# Side-chain replacements in a nanobody against a DUF1344 protein

The target was a DUF1344 domain-containing protein from Phyllobacteriaceae.

Target sequence: MRKYIAATAIVLALASVNGAFAKDLKATVKKVDALTSSVTLDSGQTVKLPAGVKAASLKAGDKVLVTYSTDAAGKTTVQSIKPSK

Starting nanobody, numbered sequentially along the chain: QVQLQESGGGLVQAGGSLRLSCVASGRISSDIVLVWFRQAPGKERKFVAAIISGSTKYAESVKGRFTISRDNAKNTVHLQMNSLKPEDTAVYYCHSEYYDRVGGYWGKGTQVTVSS

Co-folded model of the target and the binder:
């Protein structure tokens, strides 16, 4: 059974192999912007919603698990935003 | 919040050396991952070196010439760059993977120019 990783957990895959690594982050939704397909997290950070995640499925106060990846160029892509406890 | 500030860039002749520093301000834990990236003009940003807990990794193009090190007492990471080549000319960015921000934190960069 797959366990969700708390915001303090970091998985690092160094660039010399595939150049990408993924991390999970627990966050609370602060604001949703349907016009830009983006969400602002309680940290103040705004991220674009990934494919398959509708703005209407999120609201302020929702606790979410954000999975993102960082490639060998340092570019960040949000891969999923899912409900958290 | 964490802020990262690079320093130590400049103009140097090929074969010379520079020492870059990145100071992290704000709340820092001992498990912070620190990474150097660089972006040459007109090119994609690329990984240079990383340090986590004392383990280091280097891009192949800099192995043997660059050394990353960490001063935990000063919340500082250094990149010692020796035997510099014109191909090393780039803006060098400090990056931290910190668990409170999607994509971590980035410094504003410091320019390194290596003349032939």
């Amino acid at each position: 059974m797959r366990k969700y990783i708390a915001a303090t957990a970091i998985v690092l895959a160094l660039a010399s192999v595939n150049g990408a690594f993924a991390k999970d982050l627990k966050a609370t939704v602060k604001k949703v912007d349907a016009l830009t397909s983006s969400v602002t997290l309680d940290s103040g950070q705004t991220v674009k919603l990934p494919a398959g995640v509708k703005a209407a499925s999120l609201k302020a106060g929702d606790k979410v698990l954000v999975t993102y990846s960082t490639d060998a160029a340092g570019k960040t892509t949000v891969q999923s935003i899912k409900p958290s406890k | 919040q964490v802020q990262l500030q690079e320093s130590g860039g400049g103009l140097v002749q090929a074969g010379g050396s520079l020492r870059l520093s990145c100071v992290a301000s704000g709340r820092i834990s001992s498990d912070i991952v620190l990474v150097w990236f660089r972006q040459a003009p007109g090119k994609e940003r690329k990984f240079v070196a990383a340090i986590i807990s004392g383990s280091t990794k280097y891009a192949e193009s800099v192995k043997g010439r660059f050394t990353i090190s960490r001063d935990n007492a000063k919340n500082t990471v250094h990149l010692q760059m020796n035997s510099l080549k014109p191909e090393d000319t780039a803006v060098y960015y400090c990056h931290s993977e910190y668990y409170d921000r999607v994509g971590g934190y980035w410094g504003k960069g410091t320019q390194v120019t290596v003349s032939s």

All structures and outcomes below were computed with a structural model and remain unverified by measurement.

## 1. Y98R

The first mutant replaced Tyr98 in CDR3 of the starting nanobody, which served as the template. This template could not be placed reliably on the target, so Tyr98 had no assignable contacts. Computed binding was essentially unaltered. The mutant's position was equally uncertain, and Y98R was not kept.

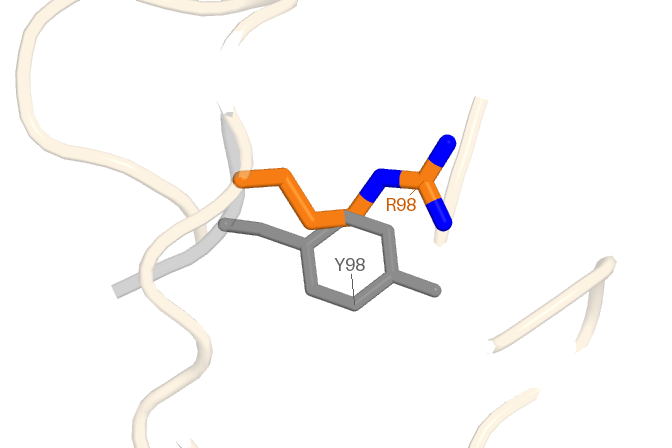
Close-up of Y98R, with no target residue near enough to draw; close-ups show old side chains in gray, new ones in orange and target residues in blue. Here and below, any dashes link polar atoms that lie close in one sampled model; some don't hold up in repeat predictions, and the text doesn't count them.

## 2. E97V and V102T

Two CDR3 residues without established partners were replaced, removing a charge at position 97 and adding a hydroxyl at 102. Predicted association was disfavored relative to the template. No dependable binding geometry emerged, and the effects of the two replacements could not be separated.

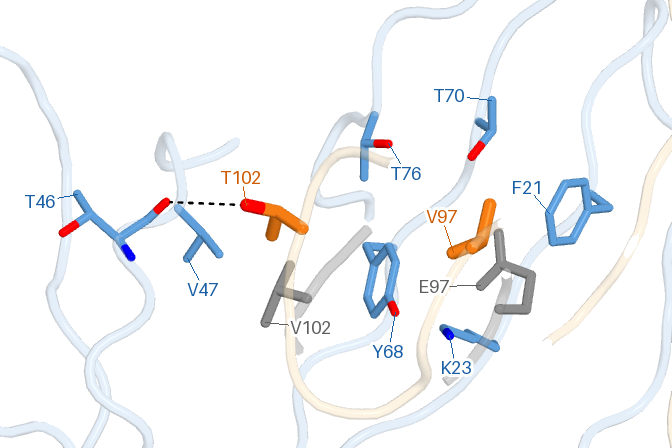
E97V and V102T, with target residues including Phe21, Lys23, Val47 and Tyr68.

## 3. V102P and G103V

This mutant replaced the binder's Val102 and Gly103, whose contacts were undefined. Predicted binding was lower. Proline and valine both restrict backbone motion and may have constrained CDR3 unfavorably, but there was no reliable complex in which to check this.

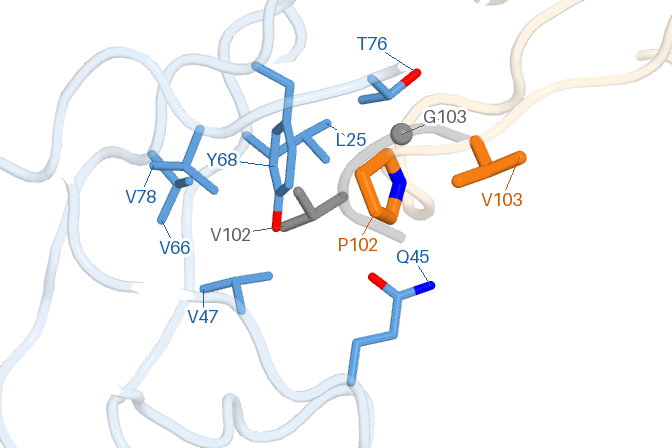
V102P and G103V, with target residues including Leu25, Val47, Tyr68 and Thr76.

## 4. K57Y and G103M

Lys57 in CDR2 became tyrosine and Gly103 in CDR3 became methionine; neither original residue had a known partner. With this pair included, the binder was expected to underperform the template. Its placement remained unresolved, leaving the decline unexplained.

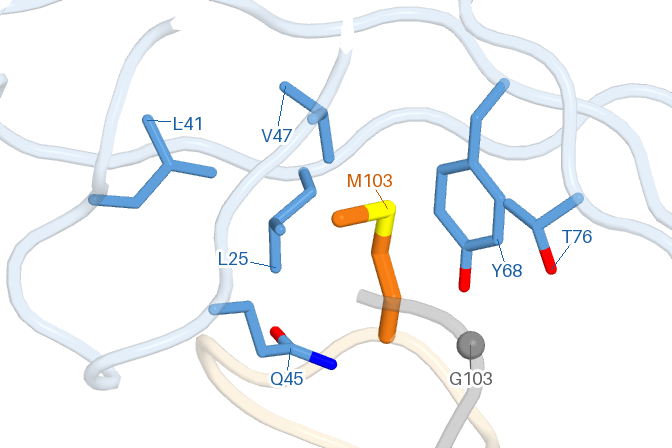
G103M, with target residues including Leu25, Leu41, Val47 and Tyr68.

## 5. I52A

Ile52 in CDR2, also without assigned contacts, was shortened to alanine. The replacement made no appreciable difference to modelled binding. The binder still lacked a defined site, and the template was retained.

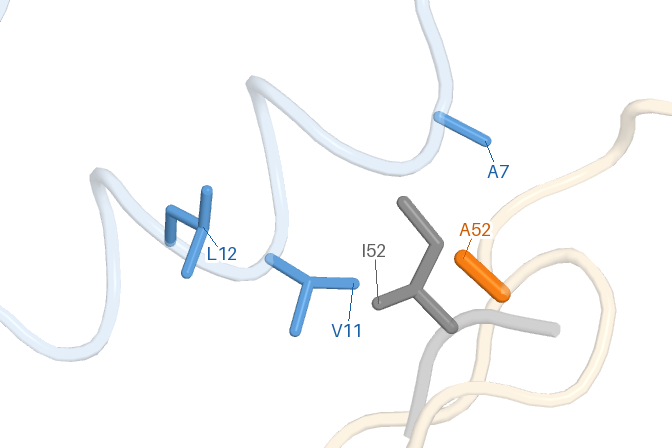
I52A, with target Ala7, Val11 and Leu12.

## 6. G103Y

The binder's Gly103, still without a known partner, was replaced alone by tyrosine. The computation gave weaker binding and no trustworthy complex. Because this was a single replacement, it suggested that either the added bulk or the loss of glycine's flexibility was unfavorable.

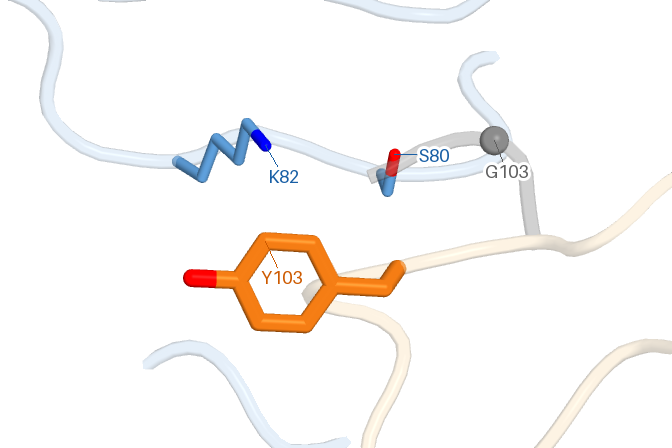
G103Y in superposition, with target Ser80 and Lys82.

## 7. I52V and Y99D

This mutant trimmed Ile52 in CDR2 to valine and exchanged Tyr99 in CDR3 for aspartate. Neither had defined contacts beforehand. Predicted association was favored over the template, and the mutant became the new template.

The binder now occupied a well-defined position. Its Asp99 formed a salt bridge with target Lys23, whereas its Val52 made no consistent contact. The charge pair may have helped to locate CDR3, although neither replacement was tested alone and the gain belonged to the two together.

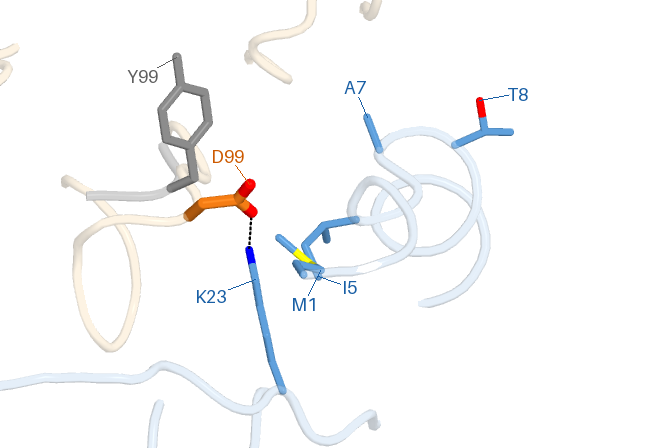
Y99D, with target residues including Met1, Ile5 and Lys23.

## 8. R101T and V102Y

In the new template, binder Arg101 rested against target Gln45. Binder Val102 lay among target Leu25, Gln45, Val47, Val66 and Tyr68, with a backbone hydrogen bond to Gln45. When they were replaced by threonine and tyrosine, respectively, predicted binding was far lower.

The complex was no longer well defined. Tyrosine may have been too large for the mostly nonpolar site that held valine, but shortening Arg101 could also have contributed.

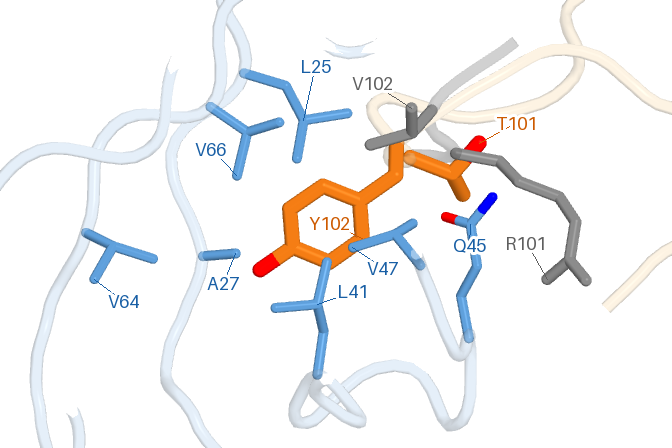
R101T and V102Y in superposition, with target residues including Leu25, Leu41, Gln45 and Val47.

## 9. D99N and V102D

Binder Asp99, the partner of target Lys23, became neutral asparagine, while binder Val102, seated against target Leu25, Val47 and their neighbors, became aspartate. A binder with both replacements was expected to fall far short of the template.

It could not be positioned with confidence. The pair removed the charge needed for the salt bridge and put a carboxylate where a hydrophobic side chain had been; either could plausibly account for the loss.

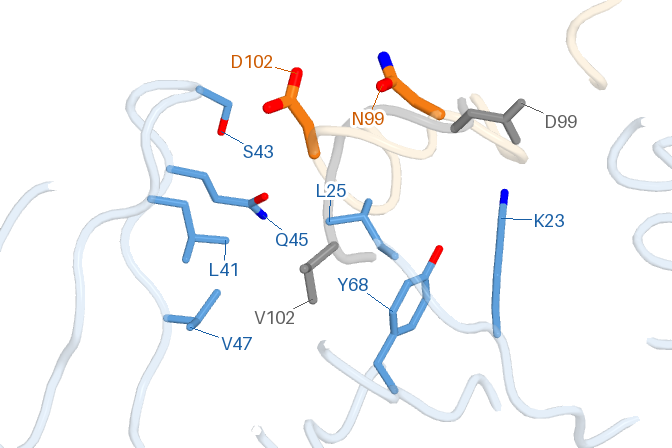
D99N and V102D in superposition, with target residues including Lys23, Leu25, Gln45 and Val47.

## 10. D99E and R101S

Binder Asp99, paired with target Lys23, was lengthened to glutamate, and binder Arg101, which touched target Gln45, was shortened to serine. Together, the replacements hurt predicted binding, and the binding geometry became uncertain. Preserving the negative charge was therefore not sufficient in this pair. Glutamate's longer reach or the lost arginine contact may have been responsible.

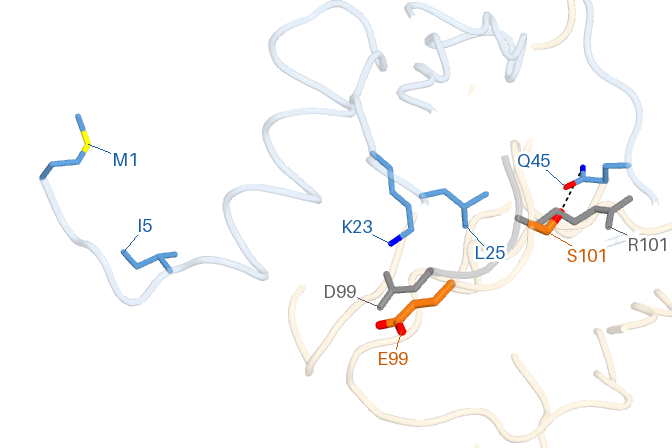
D99E and R101S, with target residues including Lys23, Leu25 and Gln45.

## 11. G103Y

G103Y was tested again, now in a template whose Gly103 just grazed target Tyr68 and Thr76. Computed binding was much weaker, and no reliable placement remained. Glycine's slight contact evidently did not imply usable space: the loop may have needed a minimal or flexible residue to seat the adjacent Val102.

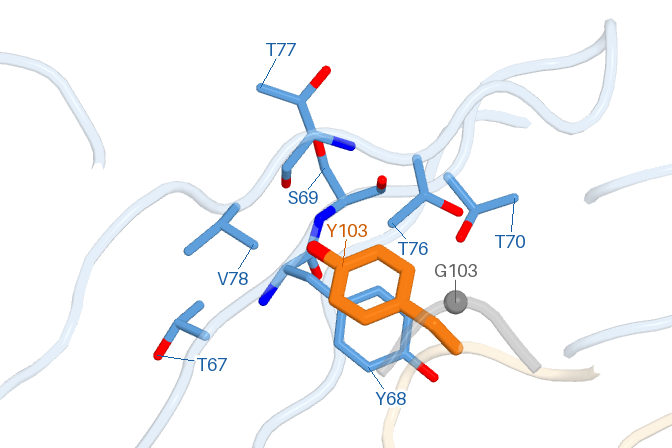
G103Y in superposition, with target residues including Tyr68, Thr70, Thr76 and Val78.

## 12. D99Y and G103L

This mutant returned binder Asp99, the partner of target Lys23, to tyrosine and placed leucine at binder Gly103, beside target Tyr68 and Thr76. Predicted association was strongly disfavored relative to the template.

The binder again lost its defined position. Removal of the salt bridge and added bulk at position 103 were both plausible causes, and their shares could not be separated.

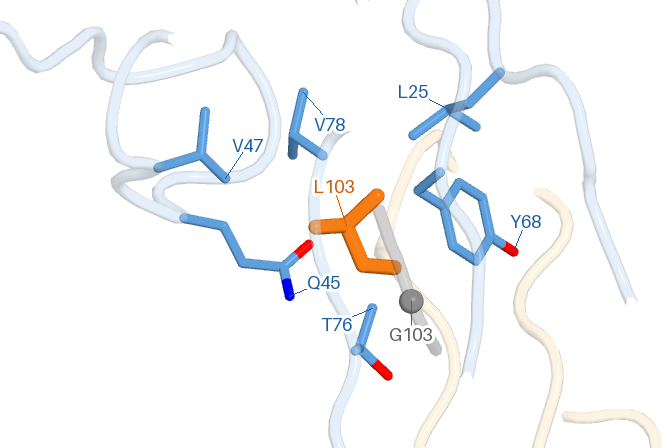
G103L, with target residues including Leu25, Val47, Tyr68 and Thr76.

## 13. E97L

Glu97 in CDR3, which was hydrogen-bonded to target Tyr68, was replaced by leucine. Predicted binding was far higher, and the mutant became the template, retaining I52V and Y99D.

Leu97 nestled against target Phe21, Ala22, Lys23 and Tyr68, and the binder shifted on the target. Binder Asp31 gained a backbone hydrogen bond with target Lys23, and framework Phe37 reached target Ala72. Framework Phe47 left target Leu14 and met target Phe21. Leucine probably suited the aromatic rings and lysine's aliphatic stem better than a carboxylate, which is costly to remove from water.

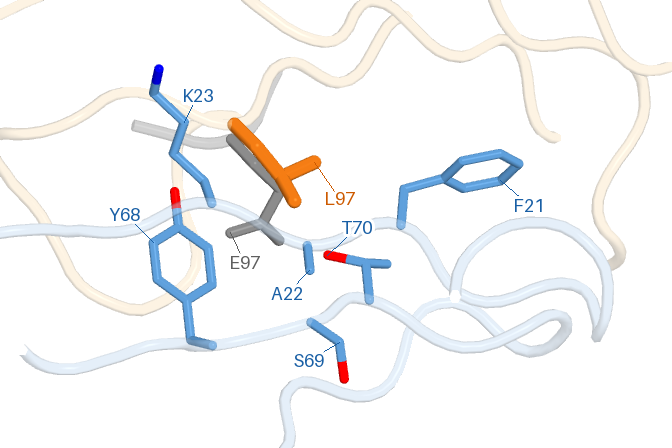
E97L in superposition, with target residues including Phe21, Ala22, Lys23 and Tyr68.

## 14. V102G

Binder Val102 now contacted target Leu25, Val47 and Tyr68 and kept its backbone hydrogen bond to target Gln45. With glycine in its place, the binder was expected to underperform the template by a wide margin.

No dependable complex was obtained. Glycine can still form backbone hydrogen bonds, so this single replacement pointed to the valine side chain, which probably filled the nonpolar site and steadied the loop.

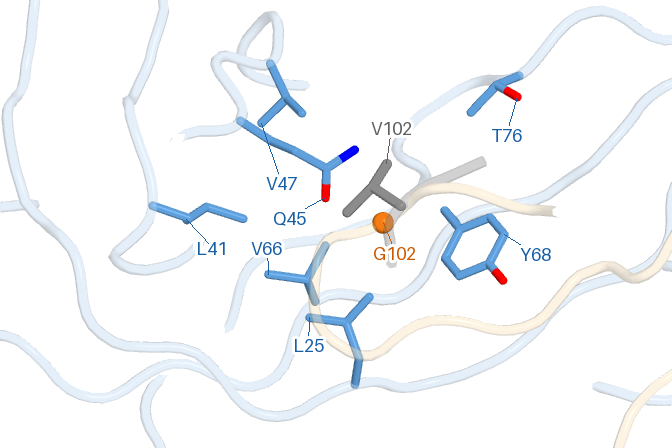
V102G in superposition, with target residues including Leu25, Gln45, Val47 and Tyr68.

## 15. Y98R

Y98R was revisited in the current template, where binder Tyr98 made a backbone hydrogen bond with target Tyr68. The replacement helped predicted binding and was carried forward.

Arg98 kept the same hydrogen bond, and the neighboring Leu97 gained contact with target Thr70. Arginine found no new partner, so the benefit may have come indirectly, through a small adjustment of CDR3. The same replacement had been neutral in the starting nanobody, suggesting that its value depended on the intervening changes.

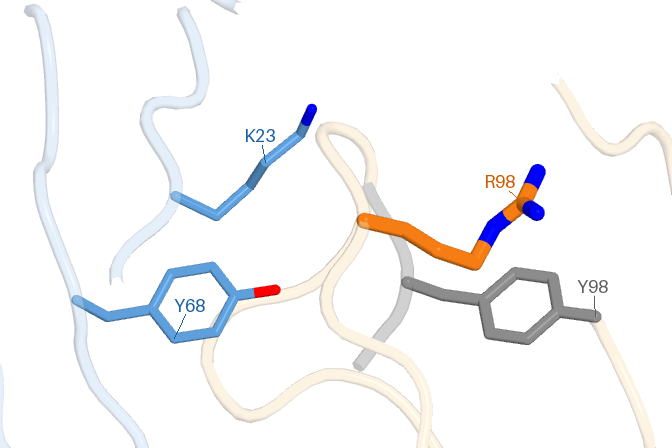
Y98R, with target Lys23 and Tyr68.

## 16. L97E

Binder Leu97, in contact with target Phe21, Ala22, Lys23, Tyr68 and Thr70, was returned to glutamate. The computation gave much weaker binding, and the template was retained.

Glu97 still touched target Phe21 and Tyr68 and formed a hydrogen bond with target Thr70, while binder Gly104 gained a backbone hydrogen bond with target Tyr68. However, position 97 lost target Ala22 and Lys23, and binder Phe37 and His95 both lost target Thr70, including the histidine's hydrogen bond. The new polar contacts apparently could not compensate, reinforcing the case for a hydrophobic residue here.

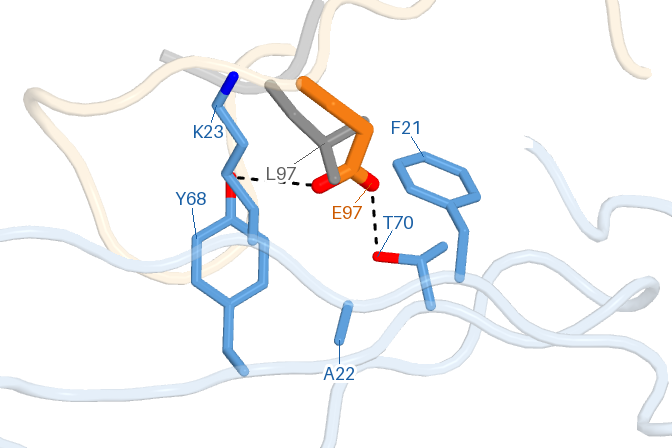
L97E, with target Phe21, Ala22, Lys23, Tyr68 and Thr70.

## 17. G103H

Binder Gly103, at the fringe of target Tyr68 and Thr76, was replaced by histidine. Predicted association was strongly disfavored relative to the template.

His103 formed a hydrogen bond with target Thr76 and lay against both Thr76 and Thr77. Framework Glu44 also reached target Ala73, whose backbone formed a hydrogen bond with framework Arg45. These added contacts did not explain the decline. Every mutant with a side chain at position 103 had fared worse, consistent with the loop needing glycine's small size or backbone freedom.

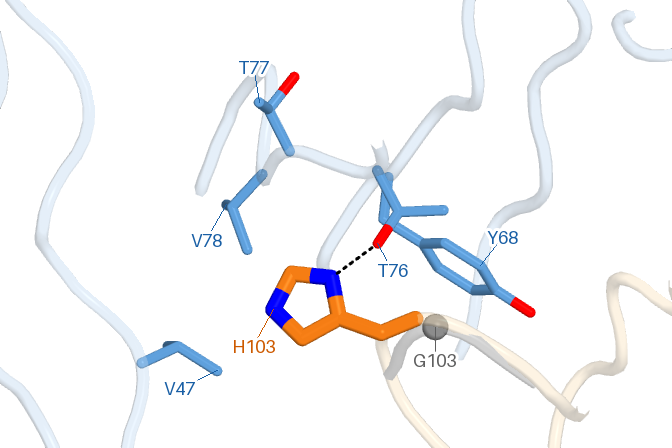
G103H, with target residues including Tyr68, Thr76 and Thr77.

## Final design and preferences of the target

The best design was mutant 15, carrying I52V, E97L, Y98R and Y99D. Its predicted binding was far better than that of the starting nanobody, and its interface was modelled with confidence.

Final sequence: QVQLQESGGGLVQAGGSLRLSCVASGRISSDIVLVWFRQAPGKERKFVAAIVSGSTKYAESVKGRFTISRDNAKNTVHLQMNSLKPEDTAVYYCHSLRDDRVGGYWGKGTQVTVSS

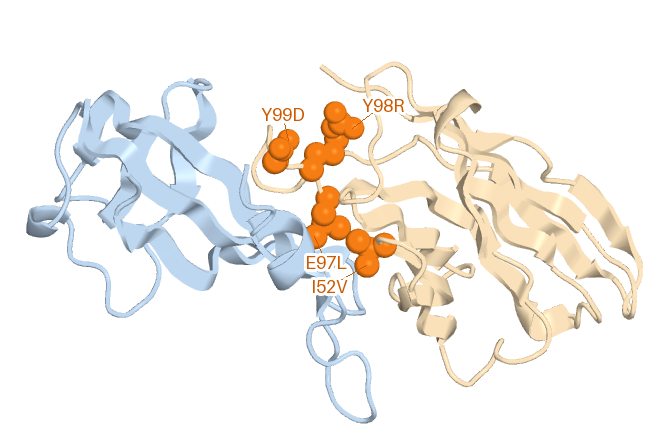
The final complex, with the target in pale blue, the binder in pale orange and side chains that differ from the start as orange spheres.

The predictions favored two hydrophobic anchors in CDR3: leucine at position 97, against target Phe21, Ala22, Lys23, Tyr68 and Thr70, and compact valine at 102, against target Leu25, Val47 and Tyr68. Backbone hydrogen bonds linked binder Arg98 and Arg101 to target Tyr68, and binder Val102 to target Gln45. Arginine was preferred to tyrosine at 98 in the improved binder. Aspartate at 99 and arginine at 101 appeared worth keeping, although neither was varied alone. In the final model, Asp99 lay against target Leu25, and binder Asp31 supplied the salt bridge to target Lys23.

Positions that were never varied completed the interface. Binder Val33, Val35, Phe47 and Ala50 gave target Phe21 nonpolar surroundings. Binder Phe37, Phe47 and Trp106 covered the target's turn from Thr70 to Gly74, and binder His95 was hydrogen-bonded to target Thr70.

The predictions argued against glutamate at 97, removal of the side chain at 102, and bulk in place of Gly103, even when it added contacts. Large or charged residues at 102 also looked unfavorable, though only in paired replacements. Overall, they favored well-fitted hydrophobic side chains on the target's nonpolar patches, an acidic partner for its Lys23, and glycine immediately after the valine anchor.